# Designing a minibinder against ribosomal protein uS11

The site on small ribosomal subunit protein uS11 from Flavobacterium psychrophilum poses a mixed chemical problem. Its strands and loops place hydrophobic side chains among polar and charged ones, and a partner has to cover the former without stranding the latter away from water. All structures and binding effects described here are computed, not measured.

Target sequence: MAKASTKKRKVIVESIGEAHISATFNNIIISLTNKKGEVVSWSSAGKMGFRGSKKNTPYAAQMAAEDCSKVAMEAGMKKVKVYVKGPGNGRESAIRSLHNAGIEVTEIIDVTPLPHNGCRPPKRRRV

Starting binder, 87 residues: PISYEEYNEYNLGSLDGTREMMEMIAEDESEEDRERFHRLMDRFMEIMRRNLTERLIERFARLHRILTEESFEEFLRELERVLRRLQ

The predicted pose of the binder on its target:
């Protein structure tokens, strides 16, 4: 049964939010969130129709960033702190495209995970 | 209380979009982890569709943050932990 819905449960979009960019070797994914982490807008290379190796290109990142920025700006977002993860080719392009779309990037924080078991510095020792 | 469909529509597809984004991240993981993701996430989404609450929305947002800022392993672990409490 549909409740007498509290139609007031819209995600609150303040002028300052967060941008989460995951730039892997296989894809780039961008989400724009409020300070609570609730997604306001998102996009990805896959959502924009790129496939295979083309998903990790600067162009795919540009398209994804433009797509999600448009929605977020219409909802009132003006400034973001960027959390970027991963070594992918599109991370710089994604950040630049957010800026070019009109969102002020106030800070860029690299949250790429620390190496774990198999990610220690290369050991090319030969004995 | 608001239904999943009403919340999602009112918020520009945010719930569906978040789940889709998580699924796309999972595509890059091992077959075993992808299967685990789908099984656990389908249960979480079913719970949200059945009785969406502010607390569930907050937990979903936290899961997204863990996935984007930490590791897929941490995400799966937290998702499983949350489901255990809801079950």
């Amino acid at each position: 049964m549909a409740k007498a819905s509290t139609k007031k449960r819209k995600v609150i979009v303040e002028s300052i939010g967060e941008a989460h960019i995951s730039a892997t070797f296989n894809n780039i994914i961008i989400s724009l969130t409020n300070k609570k982490g609730e997604v306001v807008s998102w996009s990805s290379a896959g959502k924009m129709g790129f496939r295979g190796s083309k998903k990790n290109t600067p162009y795919a990142a540009q398209m994804a960033a433009e797509d999600c920025s448009k929605v977020a700006m219409e909802a009132g977002m003006k400034k973001v702190k960027v959390y970027v993860k991963g070594p992918g080719n599109g991370r710089e392009s994604a950040i630049r495209s957010l800026h070019n779309a009109g969102i002020e990037v106030t800070e860029i924080i690299d949250v790429t995970p620390l190496p774990h078991n198999g990610c220690r510095p290369p050991k090319r020792r030969r004995v | 209380p608001i239904s999943y469909e009403e919340y999602n529509e009112y918020n520009l597809g945010s719930l569906d979009g978040t789940r889709e984004m998580m699924e796309m991240i999972a595509e890059d993981e091992s077959e075993e982890d992808r299967e685990r993701f789908h099984r656990l996430m389908d249960r979480f989404m079913e719970i949200m569709r059945r009785n969406l609450t502010e607390r569930l929305i907050e937990r979903f947002a936290r899961l997204h943050r863990i996935l984007t800022e930490e590791s897929f392993e941490e995400f799966l672990r937290e998702l499983e932990r949350v489901l255990r409490r809801l079950q």

Residues belong to the binder unless labelled as the target's.

## Binder loops and helices

Round 1 changes S to I at position 14 and D to H at 28. Under these substitutions, predicted binding is worse. Both lie in loops, but neither this variant nor the starting design can be placed reliably on the target, so contacts offer no explanation.

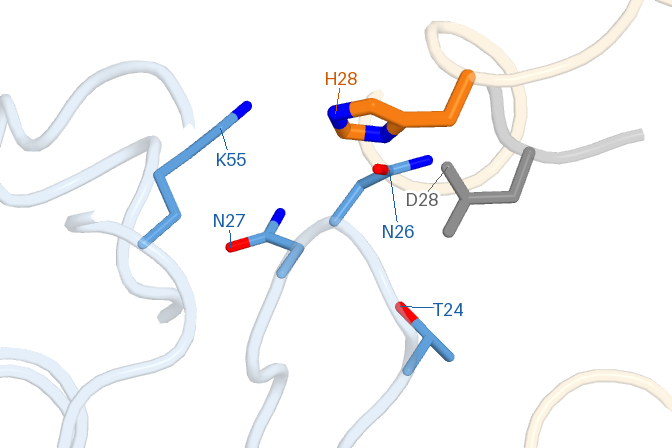
D to H at 28 with target T24, N26, N27 and K55, showing the old side chain in gray, the new in orange and target residues in blue. Each close-up shows one of several predicted models, with close polar atoms joined by dashes; the description keeps to bonds found in a majority of the models.

Round 2 sets D to N at 28, E to W at 54 and E to F at 69 against the working design, still the starting sequence: predicted binding is weaker. Trading three acids for an amide and two aromatics leaves the placement unresolved.

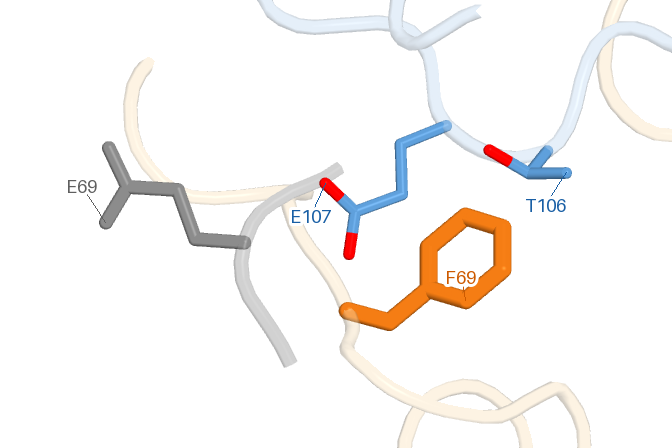
E to F at 69 with target T106 and E107, the old binder overlaid on the new pose.

Round 3 changes M to Y at 21 and R to H at 65. Benchmarked against the working design, the variant ranks lower for predicted binding. These new rings on helices 2 and 4 yield no dependable contacts.

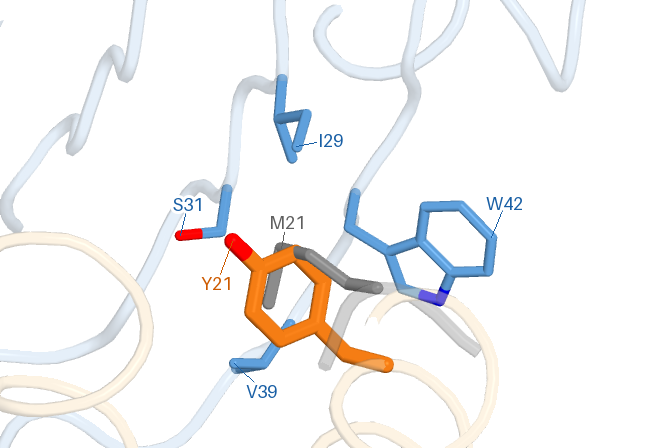
M to Y at 21 with target I29, S31, V39 and W42.

Round 4 changes I to W at 2, Y to Q at 7 and R to K at 65, and modelled binding is worse. The binding mode remains uncertain, and the starting sequence stays.

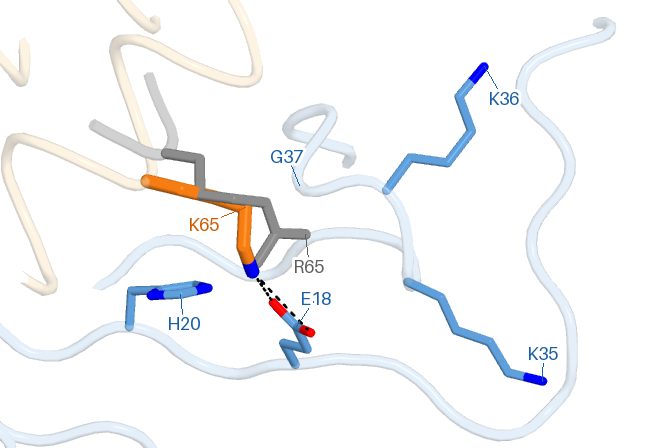
R to K at 65 with target E18, H20, K35, K36 and G37.

## Helices 2 and 4 and the target's strands

Round 5 sets M to E at 24 and T to V at 68 against the working design: predicted binding is far stronger. The binder now takes a defined position. On helix 2, E24 hydrogen-bonds to target N27 and S44 and lies against target I29. On helix 4, V68 meets target H20. Glutamate plausibly fits because its carboxylate accepts hydrogen bonds while its methylenes cover nonpolar surface, although this round cannot divide the credit. Both substitutions carry forward.

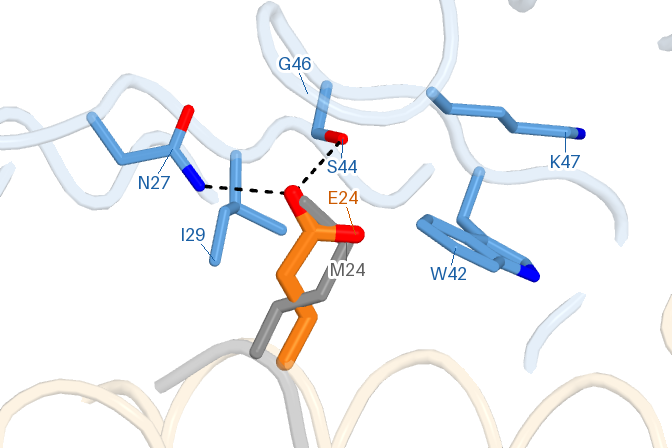
M to E at 24 with target N27, I29, W42, S44, G46 and K47.

Round 6 changes I to M at 25, A to N at 61 and E to R at 69. The variant ranks above the working design for predicted binding. M25 keeps the contact with target I29, and N61 those with target G37 and E38. Where E69 only touches target H20, R69 also reaches target Y83 and forms a salt bridge with target E18. That charge pairing is the likeliest contributor, though it is not tested alone. All three are kept, despite H64 losing its hydrogen bond to target S31.

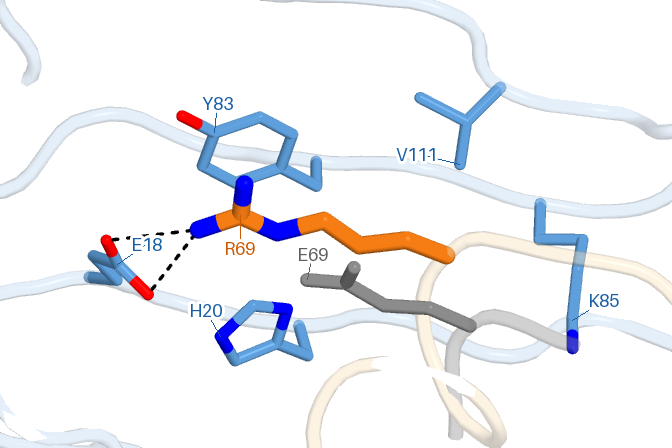
E to R at 69 with target E18, H20, Y83, K85 and V111.

## Around the loop after helix 1

Round 7 changes Y to N at 10, L to F at 12, G to E at 17 and V to T at 68. Under this set, predicted binding is essentially unaffected. N10 bonds to the backbone of target A4, F12 reaches more surface than leucine, E17 preserves a backbone bond to target W42, and T68 adds a hydrogen bond to target H20. The loss of G13's backbone bond to target V40 may offset these additions. None is kept.

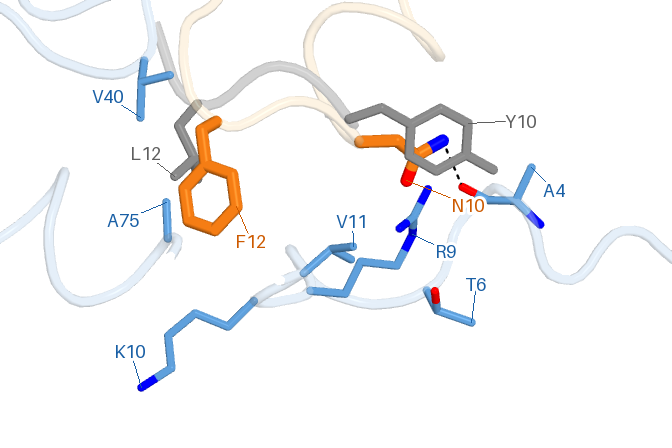
L to F at 12 and Y to N at 10 with target A4, T6, R9, K10, V11, V40 and A75.

Round 8 compares G to V at 13, R to L at 59, S to T at 71 and R to E at 85 with the working design: predicted binding is slightly stronger. V13 exchanges glycine's backbone bonds to target V39 and V40 for nonpolar contact with both and with target W42, a trade that may explain the small margin. T71 rests on target P113 as serine does, while positions 59 and 85 make no persistent contact. Elsewhere, N61 gains a hydrogen bond to the backbone of target K36. All four carry forward.

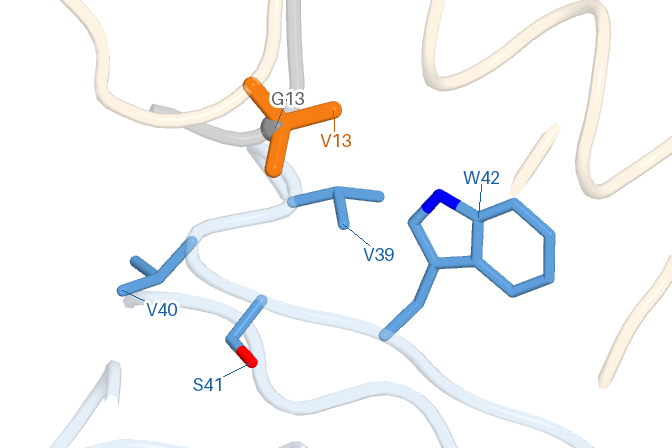
G to V at 13 with target V39, V40, S41 and W42.

## Across the binding face

Round 9 changes V to W at 13, T to F at 18, E to Q at 24 and V to Y at 68. Against the working design, the variant ranks far lower for predicted binding. Q24 retains glutamate's hydrogen bonds but lacks its charge. W13 shifts toward target S41 and K47, F18 stays on target V39, and Y68 extends to target S31, which M21 leaves. Three bulky rings may crowd the interface, but the lost charge could also matter. The set is dropped.

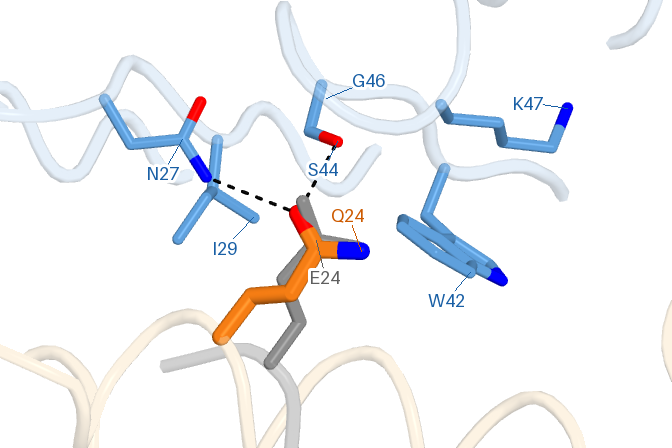
E to Q at 24 with target N27, I29, W42, S44, G46 and K47.

Round 10 changes L to V at 12 and V to M at 68, leaving computed binding about the same. The shorter V12 holds target V40 but loses target V11, and M68 still meets target H20. Both positions seem to tolerate some change in size. Neither substitution is adopted.

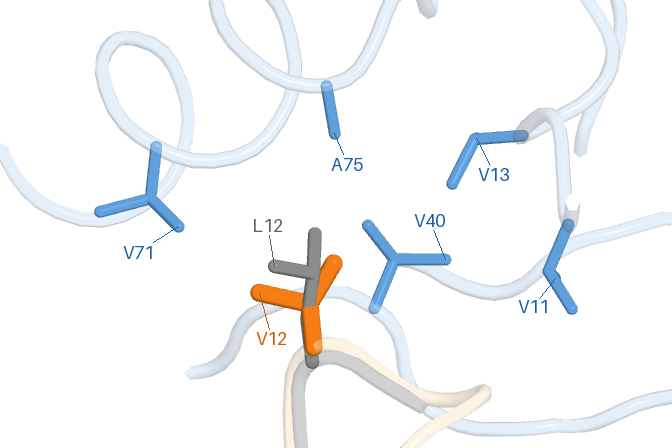
L to V at 12 with target V11, V13, V40, V71 and A75.

Round 11 sets E to K at 9, L to F at 12, E to M at 24 and V to T at 68 against the working design: predicted binding is weaker. M24 leans on target W42, giving up the hydrogen bonds to target N27 and S44. K9 loses only glancing contacts, and F12 and T68 both appear in the neutral round 7, so suspicion falls on position 24. Nothing is kept.

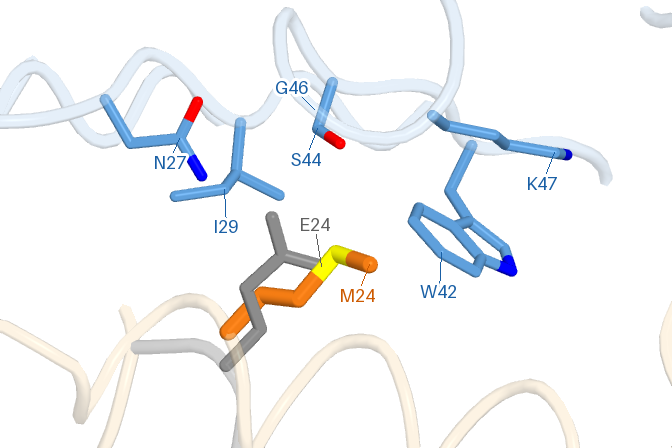
E to M at 24 with target N27, I29, W42, S44, G46 and K47.

Round 12 changes Y to R at 7, E to L at 24 and N to H at 61. The variant ranks far below the working design for modelled binding and is discarded. R7 replaces a hydrogen bond to target E38 with a salt bridge. However, L24 offers only nonpolar contact, with target I29 and W42, and H61 loses the bond to the backbone of target K36. The missing hydrogen bonds may outweigh the new charge pair.

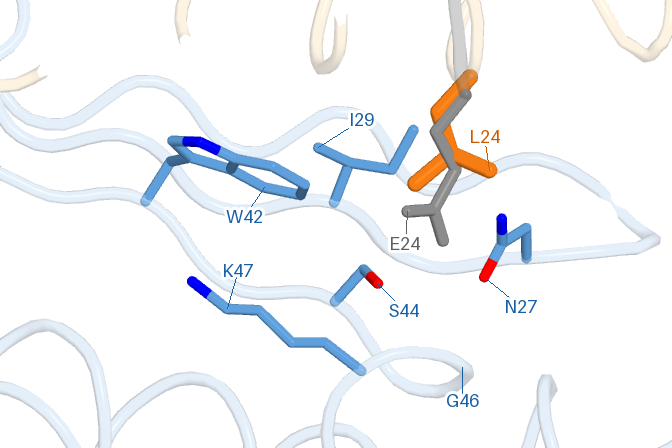
E to L at 24 with target N27, I29, W42, S44, G46 and K47.

Round 13 changes L to F at 12, E to M at 24, R to E at 69 and V to I at 82. Under these substitutions, expected binding is far worse. M24 again lacks glutamate's hydrogen bonds, and E69 forfeits the salt bridge with target E18, probably compounding the loss. F12 still touches target V40, and I82 has no lasting target contact. The working design stands.

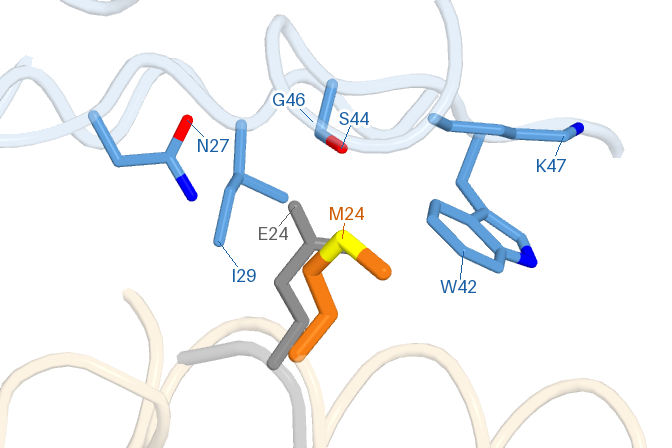
E to M at 24 with target N27, I29, W42, S44, G46 and K47.

Round 14 compares E to M at 24 and V to T at 68 with the working design: predicted binding is weaker. This reversal of round 5 removes position 24's hydrogen bonds, and new ones from T68 to target H20 and from E27 to target N27 do not make up the difference. Given the tolerance of T68 in round 7, methionine is the likelier cause. Both are dropped.

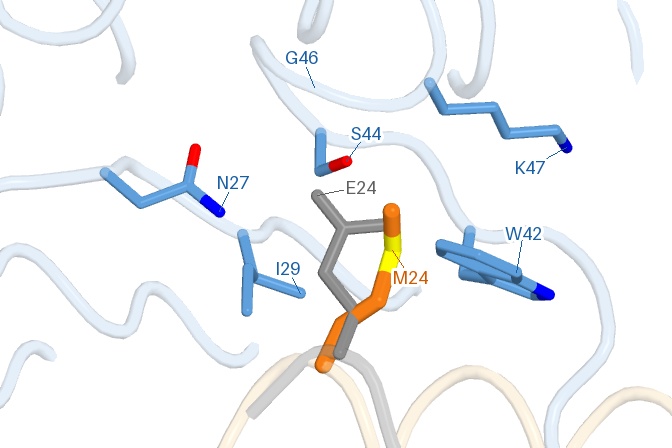
E to M at 24 with target N27, I29, W42, S44, G46 and K47.

Round 15 changes E to W at 9, D to Q at 28 and L to D at 67. Benchmarked against the working design, the variant ranks far lower for predicted binding. Q28 touches target N27 but loses aspartate's hydrogen bonds to target T24 and N26. W9 reaches target T6 and R9, while nearby L12 comes away from target V11 and V40. D67 keeps the backbone bond to target K85, though aspartate may destabilize helix 4. Any of the three could contribute, and none is kept.

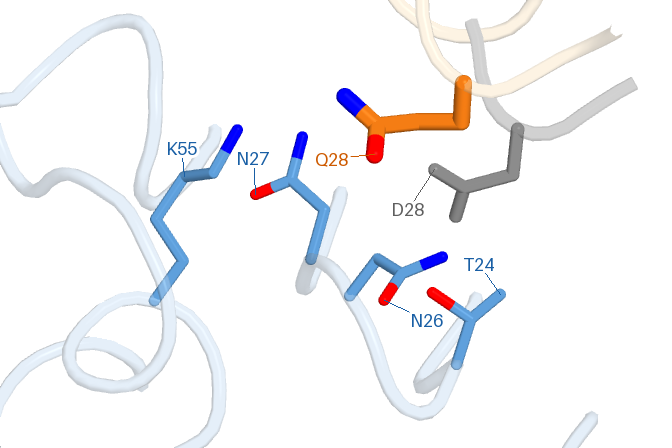
D to Q at 28 with target T24, N26, N27 and K55.

## The whole interface

The best design overall comes from round 8 and includes the substitutions of rounds 5 and 6. It has a confidently modelled interface and is predicted to bind far better than the start.

Final sequence: PISYEEYNEYNLVSLDGTREMMEEMAEDESEEDRERFHRLMDRFMEIMRRNLTERLIELFNRLHRILVRETFEEFLRELERVLRELQ

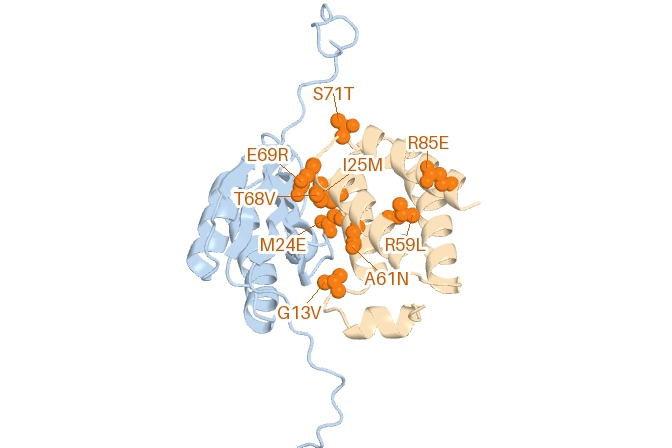
The final complex, with the target pale blue, the binder pale orange and side chains that differ from the start as orange spheres.

The predictions favor nonpolar contact bordered by specific polar pairs. Aliphatic side chains at 12 and 13 and methionines at 21 and 25 cover target V11, I29, V39, V40 and W42, while a small or flexible residue at 68 meets target H20. The best-supported polar choice is glutamate at 24, facing target N27 and S44, followed by arginine at 69, facing target E18. Aspartate at 28 and asparagine at 61 add hydrogen bonds to target loops.

The same predictions argue against a hydrophobic residue at 24 and, less firmly because substitutions come in groups, against acids at 67 or 69 and large aromatics placed together at 13, 18 and 68.